Q: What surface does this nanobody cover on its target, a bacterial response regulator receiver protein? These are the starting sequences.

Target: MSEKQLILTVDTNHHNLKLLNKFLEKEGYQTISANSLEELDQILNQSLKIQLVLLDLTGFKSSIWERCEQIKNRQIPFLVISPRQNTVIQQASLAHGARSMLIKPLAIKQFLGLIKSFLKD

Nanobody: EVQLVESGGGLVQPGGSLRLSCTASGMDLTDHLTGWYRQAPGNQRELAATINRVGEIKYADSVKGRFTISRDKNTVYLQMNSLKPEDTAVYYCHLFVIYPGGRFANYWGQGTQVTVSS

Backbone model:
Amino acid sequence: MSEKQLILTVDTNHHNLKLLNKFLEKEGYQTISANSLEELDQILNQSLKIQLVLLDLTGFKSSIWERCEQIKNRQIPFLVISPRQNTVIQQASLAHGARSMLIKPLAIKQFLGLIKSFLKD
Amino acid sequence: EVQLVESGGGLVQPGGSLRLSCTASGMDLTDHLTGWYRQAPGNQRELAATINRVGEIKYADSVKGRFTISRDKNTVYLQMNSLKPEDTAVYYCHLFVIYPGGRFANYWGQGTQVTVSS
């Protein structure tokens, strides 16, 4: 591997971000994290080569969808993570460009397999 | 330690001009996202103008054509022309730094007051 691939993680819960980032970094990825819309906007404005976004919608208001559109328009793949099955959120996520929705708790091997499938392409 | 110091605020009549400056110590601004946010009483802080690490500039719609952001190595400027009463706010210098390993920090100045009134 010549360069580490950059994953943006977005979650209002700092503890979740810390755990997810530690896991992704141990697997050889570089991470950057936003725990608010303001941080997300700053990161998106930085002209970084982000290869995947992992987005937990919990705690964000509906303005998060505008950011999802920005990510889609930059042709960055993103996955939505949800605490429970919700068909309305799933359909909204896909309509705003999400590649898939994942339900917590995440099975580690399945999660890694999905991440690798989006990054290798 | 990074510190940001704003200057150039003040009282000005509608239609007037001000130039804000923000000097950074301990950091080269040209490789980072930097800019100006503003906050009027009772409102959330909002972006006014930014310039990112590759020189791309973003303005809030409310200031386009009236404000101009620029920077050099250790100073970011905001030229504010054709000022309106609704531009009255505290203006904050902002620096966003990404360190090796993906950690980042936000630095904010103390703010400089801009008041547009007759």

A: It covers a strand bearing Ile32 and Ser33, a helix bearing Glu39, Gln42, Ile43 and Asn45, and the following loop, Gln46 to Leu48. The binder's CDR3 lies over the hydrophobic residues, while CDR2 hydrogen-bonds to the helix end and loop. Numbering is sequential along each chain, with no antibody scheme. Nothing here is measured: every structure and effect on binding is a model's prediction.

Q: In the first round, is L33H+H94V bad news for predicted binding?

A: Neither good nor bad, so the starting design remains the running best. The pose changes, though. In CDR1, Leu33 touches the target's Gln42, Asn45 and Gln46, whereas histidine rests on Ser47. In CDR3, Val94 cannot make histidine's hydrogen bond to the target's Gln42.

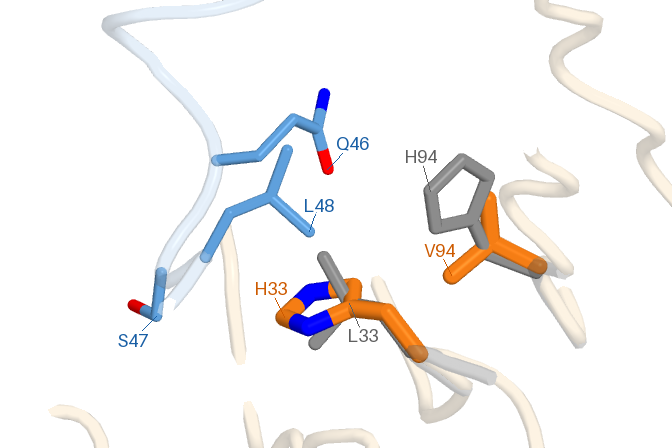
L33H+H94V near the target's Gln46, Ser47 and Leu48, with the old binder overlaid on the new pose, old side chains gray, new ones orange and target residues blue. Here and below, any dashes link polar atoms that lie close in one sampled model; the text goes by what most predictions agree on, which may be fewer bonds.

Q: Is T50Y+I98Q+G101T a predicted upgrade or downgrade?

A: A large downgrade, with no reliable pose. The binder's Thr50 gives up its hydrogen bond to the target's Asn45, and polar glutamine replaces Ile98 against the target's Ile32 and Leu48. Either could hurt; the binder's Gly101 makes only glancing contact to begin with.

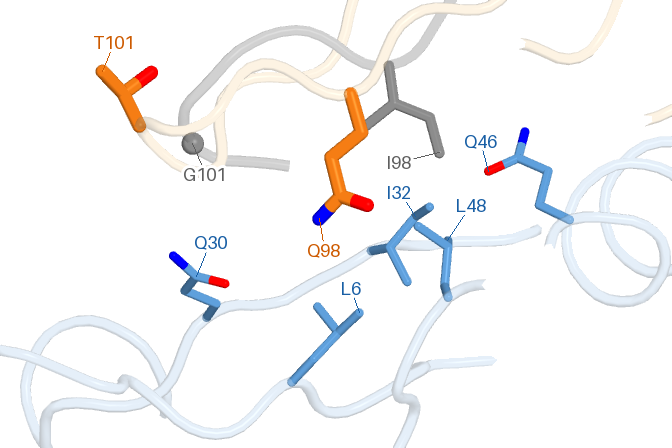
I98Q and G101T with the target's Gln30, Ile32, Gln46 and Leu48.

Q: Is T50I+N52K tolerated without loss of predicted affinity?

A: No, much is lost, and the model cannot place the binder confidently. CDR2's Thr50 and Asn52 both hydrogen-bond to the target's Asn45, the latter to its backbone. Isoleucine has no hydroxyl, and lysine is probably too long to stand in for asparagine.

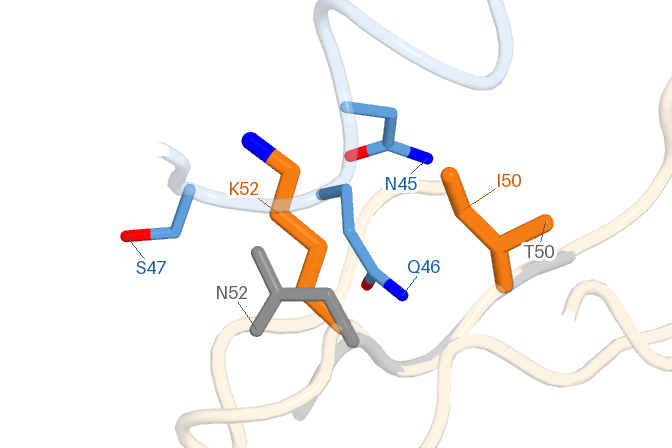
T50I+N52K, overlaid on the earlier pose, by the target's Asn45, Gln46 and Ser47.

Q: Does E56Y+F96Q+N106H spell bad news for modelled binding?

A: Yes, very bad, and no dependable pose emerges. In CDR3, Phe96 lies against the target's Gln42, Ile43 and Gln46, and Asn106 hydrogen-bonds to that Gln42. Losing the ring or the bond seems likelier to matter than changing the binder's peripheral Glu56.

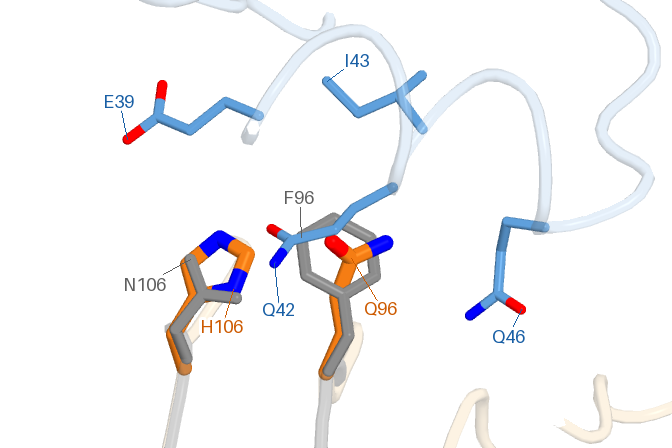
F96Q and N106H, overlaid on the earlier pose, by the target's Gln42, Ile43 and Gln46.

Q: Upgrade or downgrade for R53I+F96H?

A: A steep predicted downgrade, leaving the pose uncertain. CDR2's Arg53 hydrogen-bonds to the backbone of the target's Gln46 and Ser47, which an isoleucine side chain cannot do. Histidine keeps a ring at binder position 96, but a smaller, more polar one.

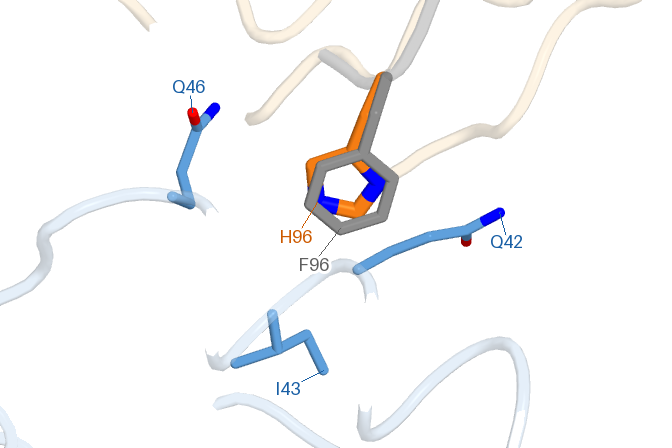
F96H, overlaid on the earlier pose, by the target's Gln42, Ile43 and Gln46.

Q: Does affinity survive R53H+G101N+G102I?

A: No, it is predicted to fall sharply, and no convincing complex forms. Histidine lacks Arg53's reach toward the target's loop. The two CDR3 glycines only brush the target around Thr31, but side chains could crowd or reshape that turn.

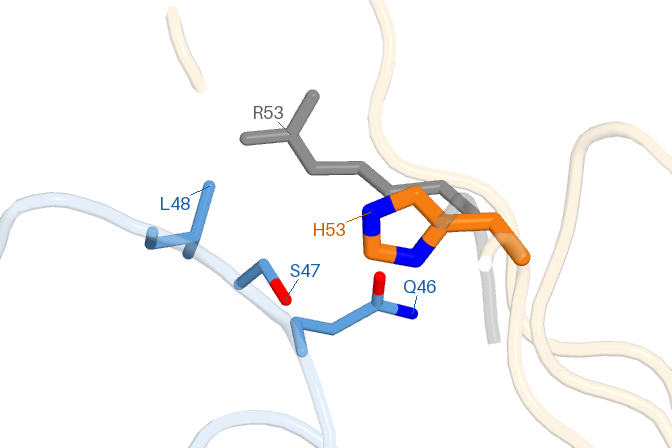
R53H beside the target's Gln46, Ser47 and Leu48.

Q: Is E56Q+F104W bad news?

A: Neither good nor bad for predicted binding, so it is not kept. CDR3's Phe104 sits against the target's Ile32, Ser33, Glu39 and Ile43. Tryptophan keeps Ile32 and Glu39 and hydrogen-bonds to Ser33's backbone but loses Ile43, perhaps an even trade. Binder residue 56 still just grazes the target's Ser47.

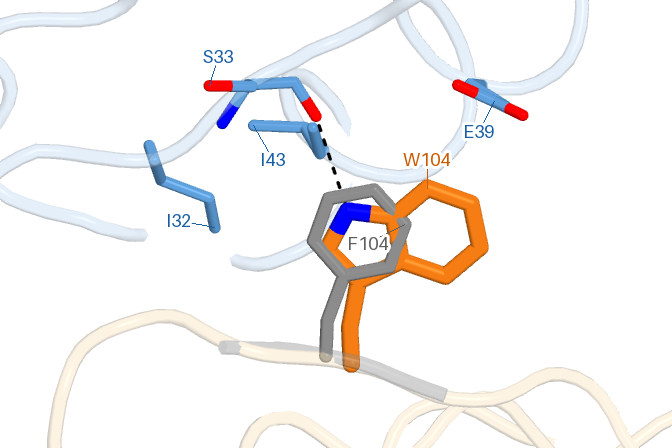
F104W among the target's Ile32, Ser33, Glu39 and Ile43.

Q: Does T50I+R53H+N106D come out as an upgrade or a downgrade?

A: A major predicted downgrade, without a trustworthy pose. All three original side chains make hydrogen bonds: Thr50 to the target's Asn45, Arg53 to its loop backbone and Asn106 to its Gln42. Their shares of the loss cannot be separated.

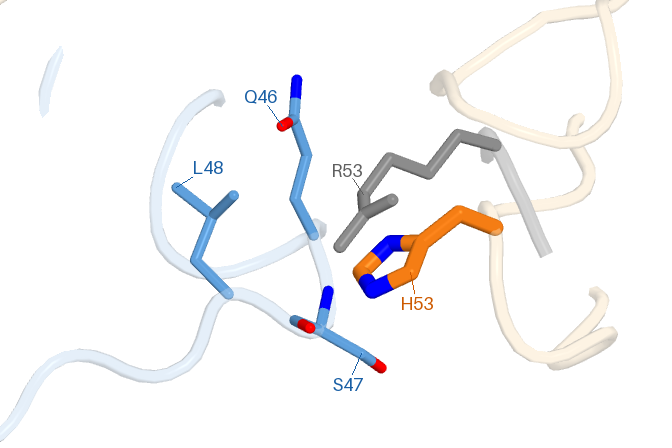
R53H facing the target's Gln46, Ser47 and Leu48.

Q: Is K58E+F104R tolerated?

A: No, predicted affinity drops steeply and the binder finds no settled position. CDR2's Lys58 scarcely reaches the target's Asn45, so suspicion falls on Arg104, which puts a charge where an aromatic ring covers the target's Ile32 and Ile43.

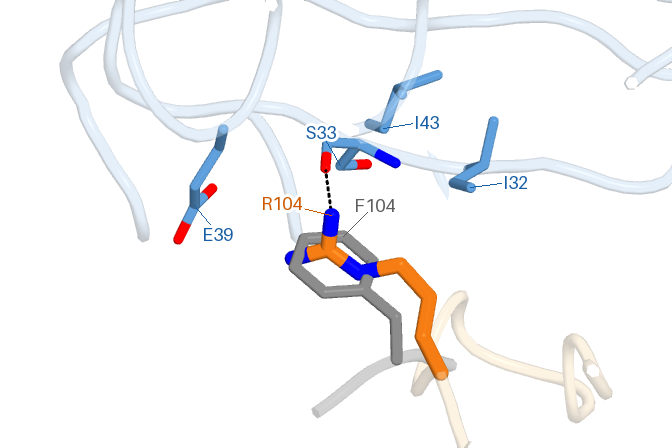
F104R with the target's Ile32, Ser33, Glu39 and Ile43.

Q: Is I98V+P100R bad news for binding?

A: No, the prediction is good news, and this becomes the running best. In CDR3, Val98 keeps isoleucine's hydrophobic contact with the target's Ile32 and Leu48 while dropping Gln46. Binder residue 100 makes no lasting contact before or after, so the contacts don't explain the gain.

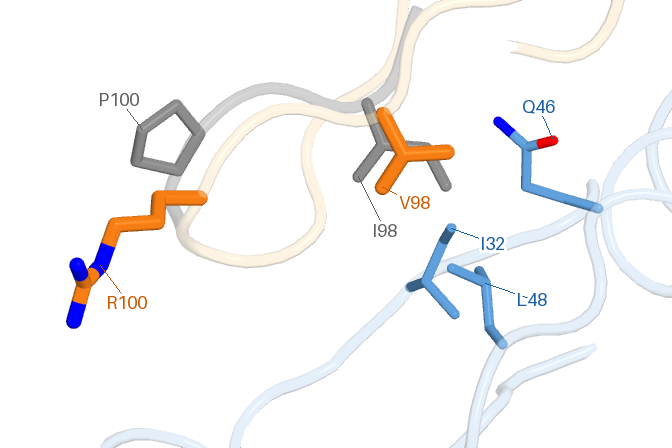
I98V+P100R with the target's Ile32, Gln46 and Leu48.

Q: On that background, is E56D+A105G an upgrade or a downgrade?

A: A predicted downgrade. The shorter Asp56 loses glutamate's faint contact with the target's Ser47. Binder residue 105 stays off the target, yet neighboring Phe104 loses the target's Ile43, which may account for the decline.

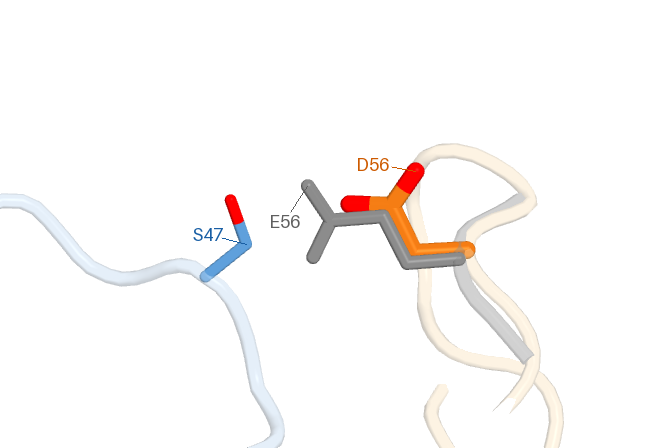
E56D near the target's Ser47.

Q: Can the binder take V54D+K58E without losing affinity?

A: Yes, predicted affinity is about unchanged, and the running best stands. The pose differs: CDR2's residue 54 moves from skimming the target's Ser47 to skimming Ser2 and Lys49. Glu58 hydrogen-bonds to the target's Ser47, replacing lysine's light touch on Asn45.

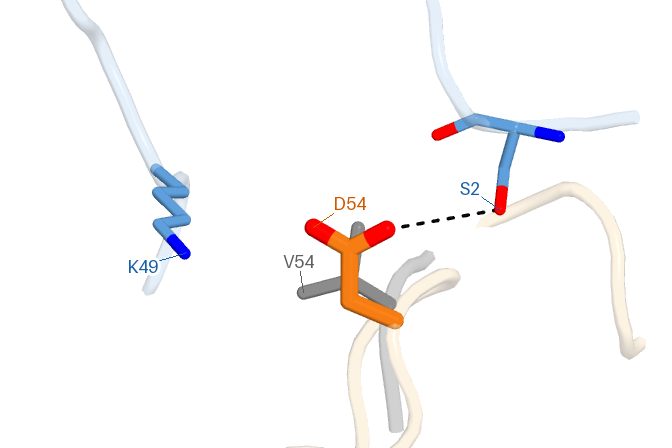
V54D near the target's Ser2 and Lys49, with the old binder overlaid on the new pose.

Q: Is L33V+V54D+K58E bad news?

A: No, it is very good news for predicted binding, and the new running best. The pose shifts. The binder's Val33 rests on the target's Leu48, away from leucine's partners Gln42, Asn45 and Gln46. The binder's Asp54 forms a salt bridge with the target's Lys49, while Glu58 has no steady partner. CDR2 trades its hydrogen bonds to the target's Asn45 for ones from Asn52 to Ser47 and Arg53 to Gln30.

Only L33V separates this from the previous round, so it makes the difference in this combination. The smaller side chain plausibly lets CDR2 settle against the target's Lys49.

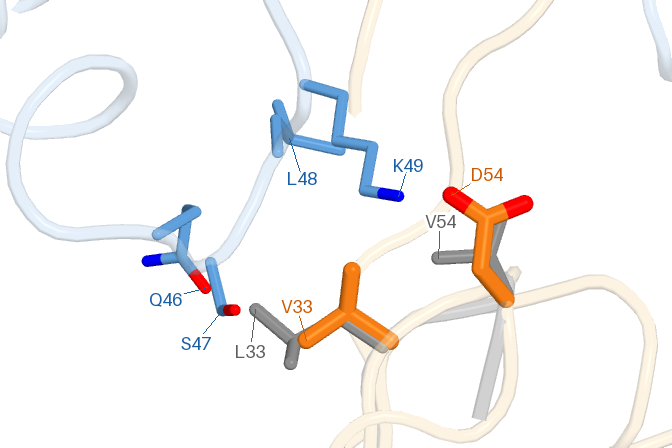
L33V and V54D by the target's Gln46, Ser47, Leu48 and Lys49, with the old binder overlaid on the new pose.

Q: Is V33M+F104W a step up or down from there?

A: A long predicted step down, with no credible pose. Methionine may be too long for Val33's place against the target's Leu48. Tryptophan was tolerated at binder position 104 earlier, but the shifted pose, with Phe104 on the target's Ile32, Glu39, Gln42 and Ile43, may leave less room.

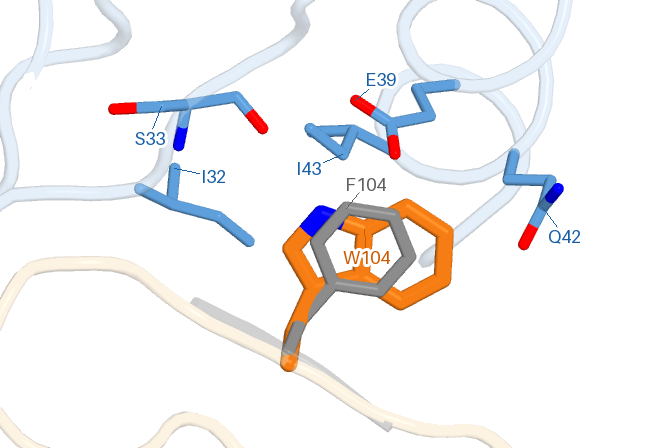
F104W, overlaid on the earlier pose, among the target's Ile32, Glu39, Gln42 and Ile43.

Q: Is G101E+A105G tolerated?

A: Yes, predicted affinity even improves, making this the running best. Like glycine, the binder's Glu101 hydrogen-bonds through its backbone to the target's Asn21 and Glu25. Binder residue 105 remains out of contact, and Asn52 loses its hydrogen bond to the target's Ser47. These contacts leave the gain unexplained, and A105G also appeared in a downgrade.

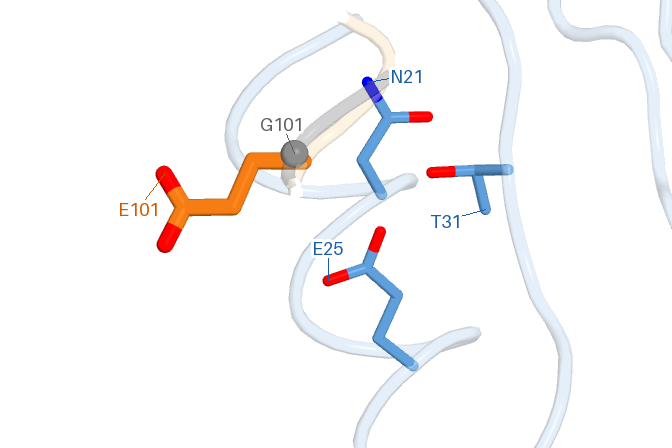
G101E beside the target's Asn21, Glu25 and Thr31.

Q: Is R53T+E56Q bad news?

A: Yes, binding is expected to weaken. The binder's Arg53 hydrogen-bonds to the target's Gln30 and lies on Leu48, and Glu56 now has a salt bridge with the target's Lys49. Neither replacement holds a contact, and the binder's Asp54 packs less against that lysine. E56Q may have been harmless earlier because there was no salt bridge to lose.

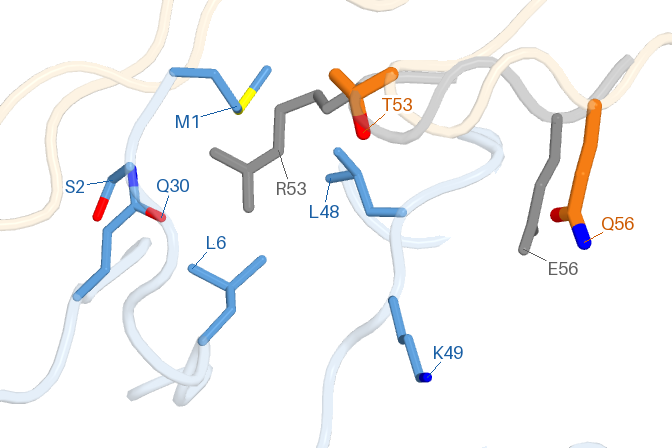
R53T+E56Q with the target's Gln30, Leu48 and Lys49.

Q: Upgrade or downgrade for Y99W+G102S?

A: A severe predicted downgrade, with the pose unresolved. The binder's Tyr99 only grazes the target's Gln30 and Thr31, but Gly102 hydrogen-bonds through its backbone to the target's Thr31 and Ser33. That close approach may require glycine, though the bulkier tryptophan could also interfere.

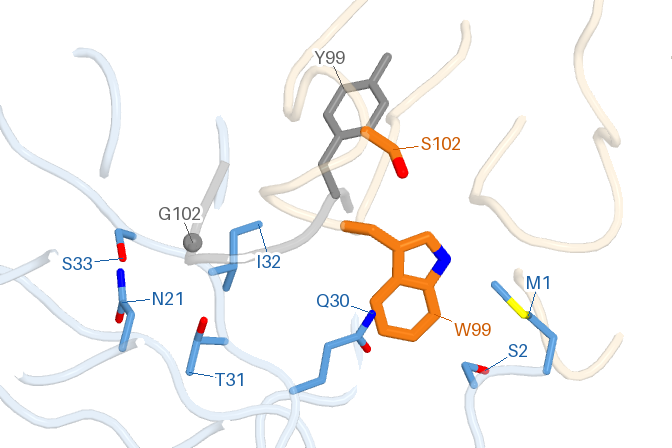
Y99W+G102S, overlaid on the earlier pose, along the target's Gln30, Thr31, Ile32 and Ser33.

Q: Does affinity hold up with E56T+F96L+F104M?

A: No, the predicted loss is large, and no firm pose remains. The binder gives up Glu56's salt bridge to the target's Lys49 and both rings covering the target's Ile32 and Ile43. Leucine and methionine are hydrophobic too, but probably cannot match those broad, flat faces.

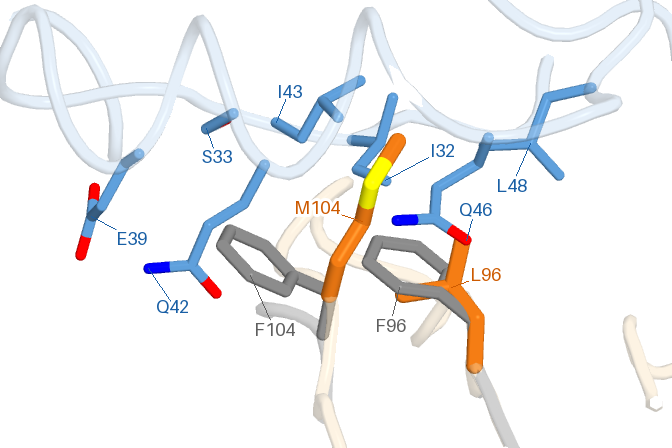
F96L and F104M, overlaid on the earlier pose, by the target's Ile32, Gln42, Ile43 and Leu48.

Q: Is D54S+F96L bad news?

A: Yes, predicted binding is much weaker. The binder's Ser54 swaps the salt bridge with the target's Lys49 for a hydrogen bond to Glu3. Leu96 keeps the target's Gln46 and Leu48 but loses Ile32 and Ile43. The binder's Arg53 and Val98 also slip off Leu48, and Asn106 loses its bond to the target's Gln42, suggesting that the whole interface loosens.

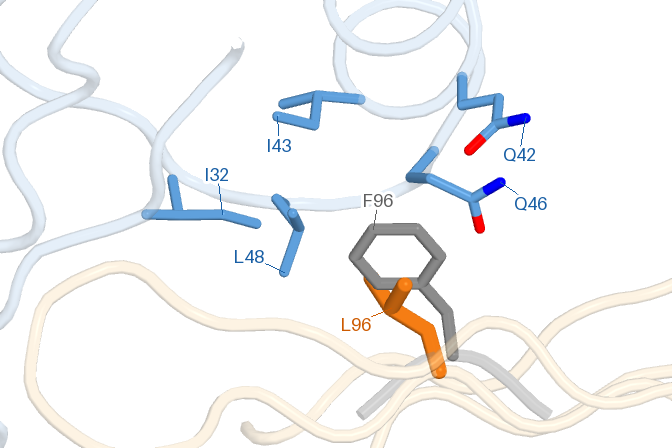
F96L among the target's Ile32, Ile43, Gln46 and Leu48.

Q: Which design is best overall?

A: The one carrying L33V+V54D+K58E+I98V+P100R+G101E+A105G. It is predicted to bind far better than the starting design, with a confidently modelled interface.

Its sequence: EVQLVESGGGLVQPGGSLRLSCTASGMDLTDHVTGWYRQAPGNQRELAATINRDGEIEYADSVKGRFTISRDKNTVYLQMNSLKPEDTAVYYCHLFVVYREGRFGNYWGQGTQVTVSS

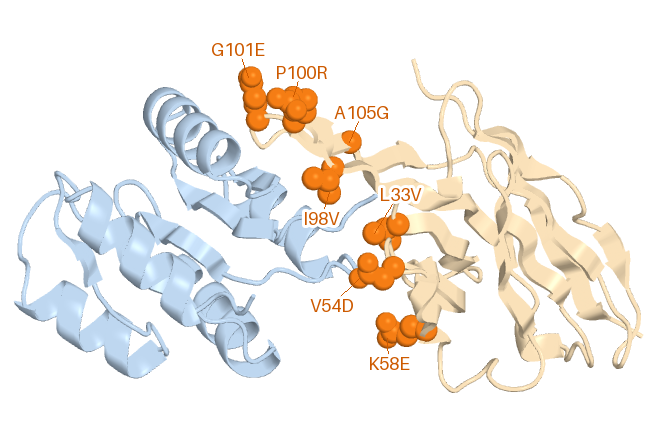
The whole final complex, with the target pale blue, the binder pale orange and side chains that differ from the start as orange spheres.

Q: What does this target want from a binder?

A: The predictions favor hydrophobic cover for the target's Ile32, Ile43 and Leu48, supplied by phenylalanines at binder positions 96 and 104 and compact valines at 33 and 98. Around that core, they favor the binder's acidic Asp54 and Glu56 facing the target's Lys49, its long Arg53 reaching the target's Gln30, and its Asn106 bonding to the target's Gln42. Glycine at binder position 102 suits backbone pairing with the target's strand.

They disfavor replacing the binder's Phe96, Arg53 or Gly102, putting polar or nonaromatic side chains at 104, and removing the charges that face the target's Lys49. Those mutations all came in combinations, so individual blame is inferred. The acidic pair also depends on the pose: its salt bridges appear only once binder position 33 is valine.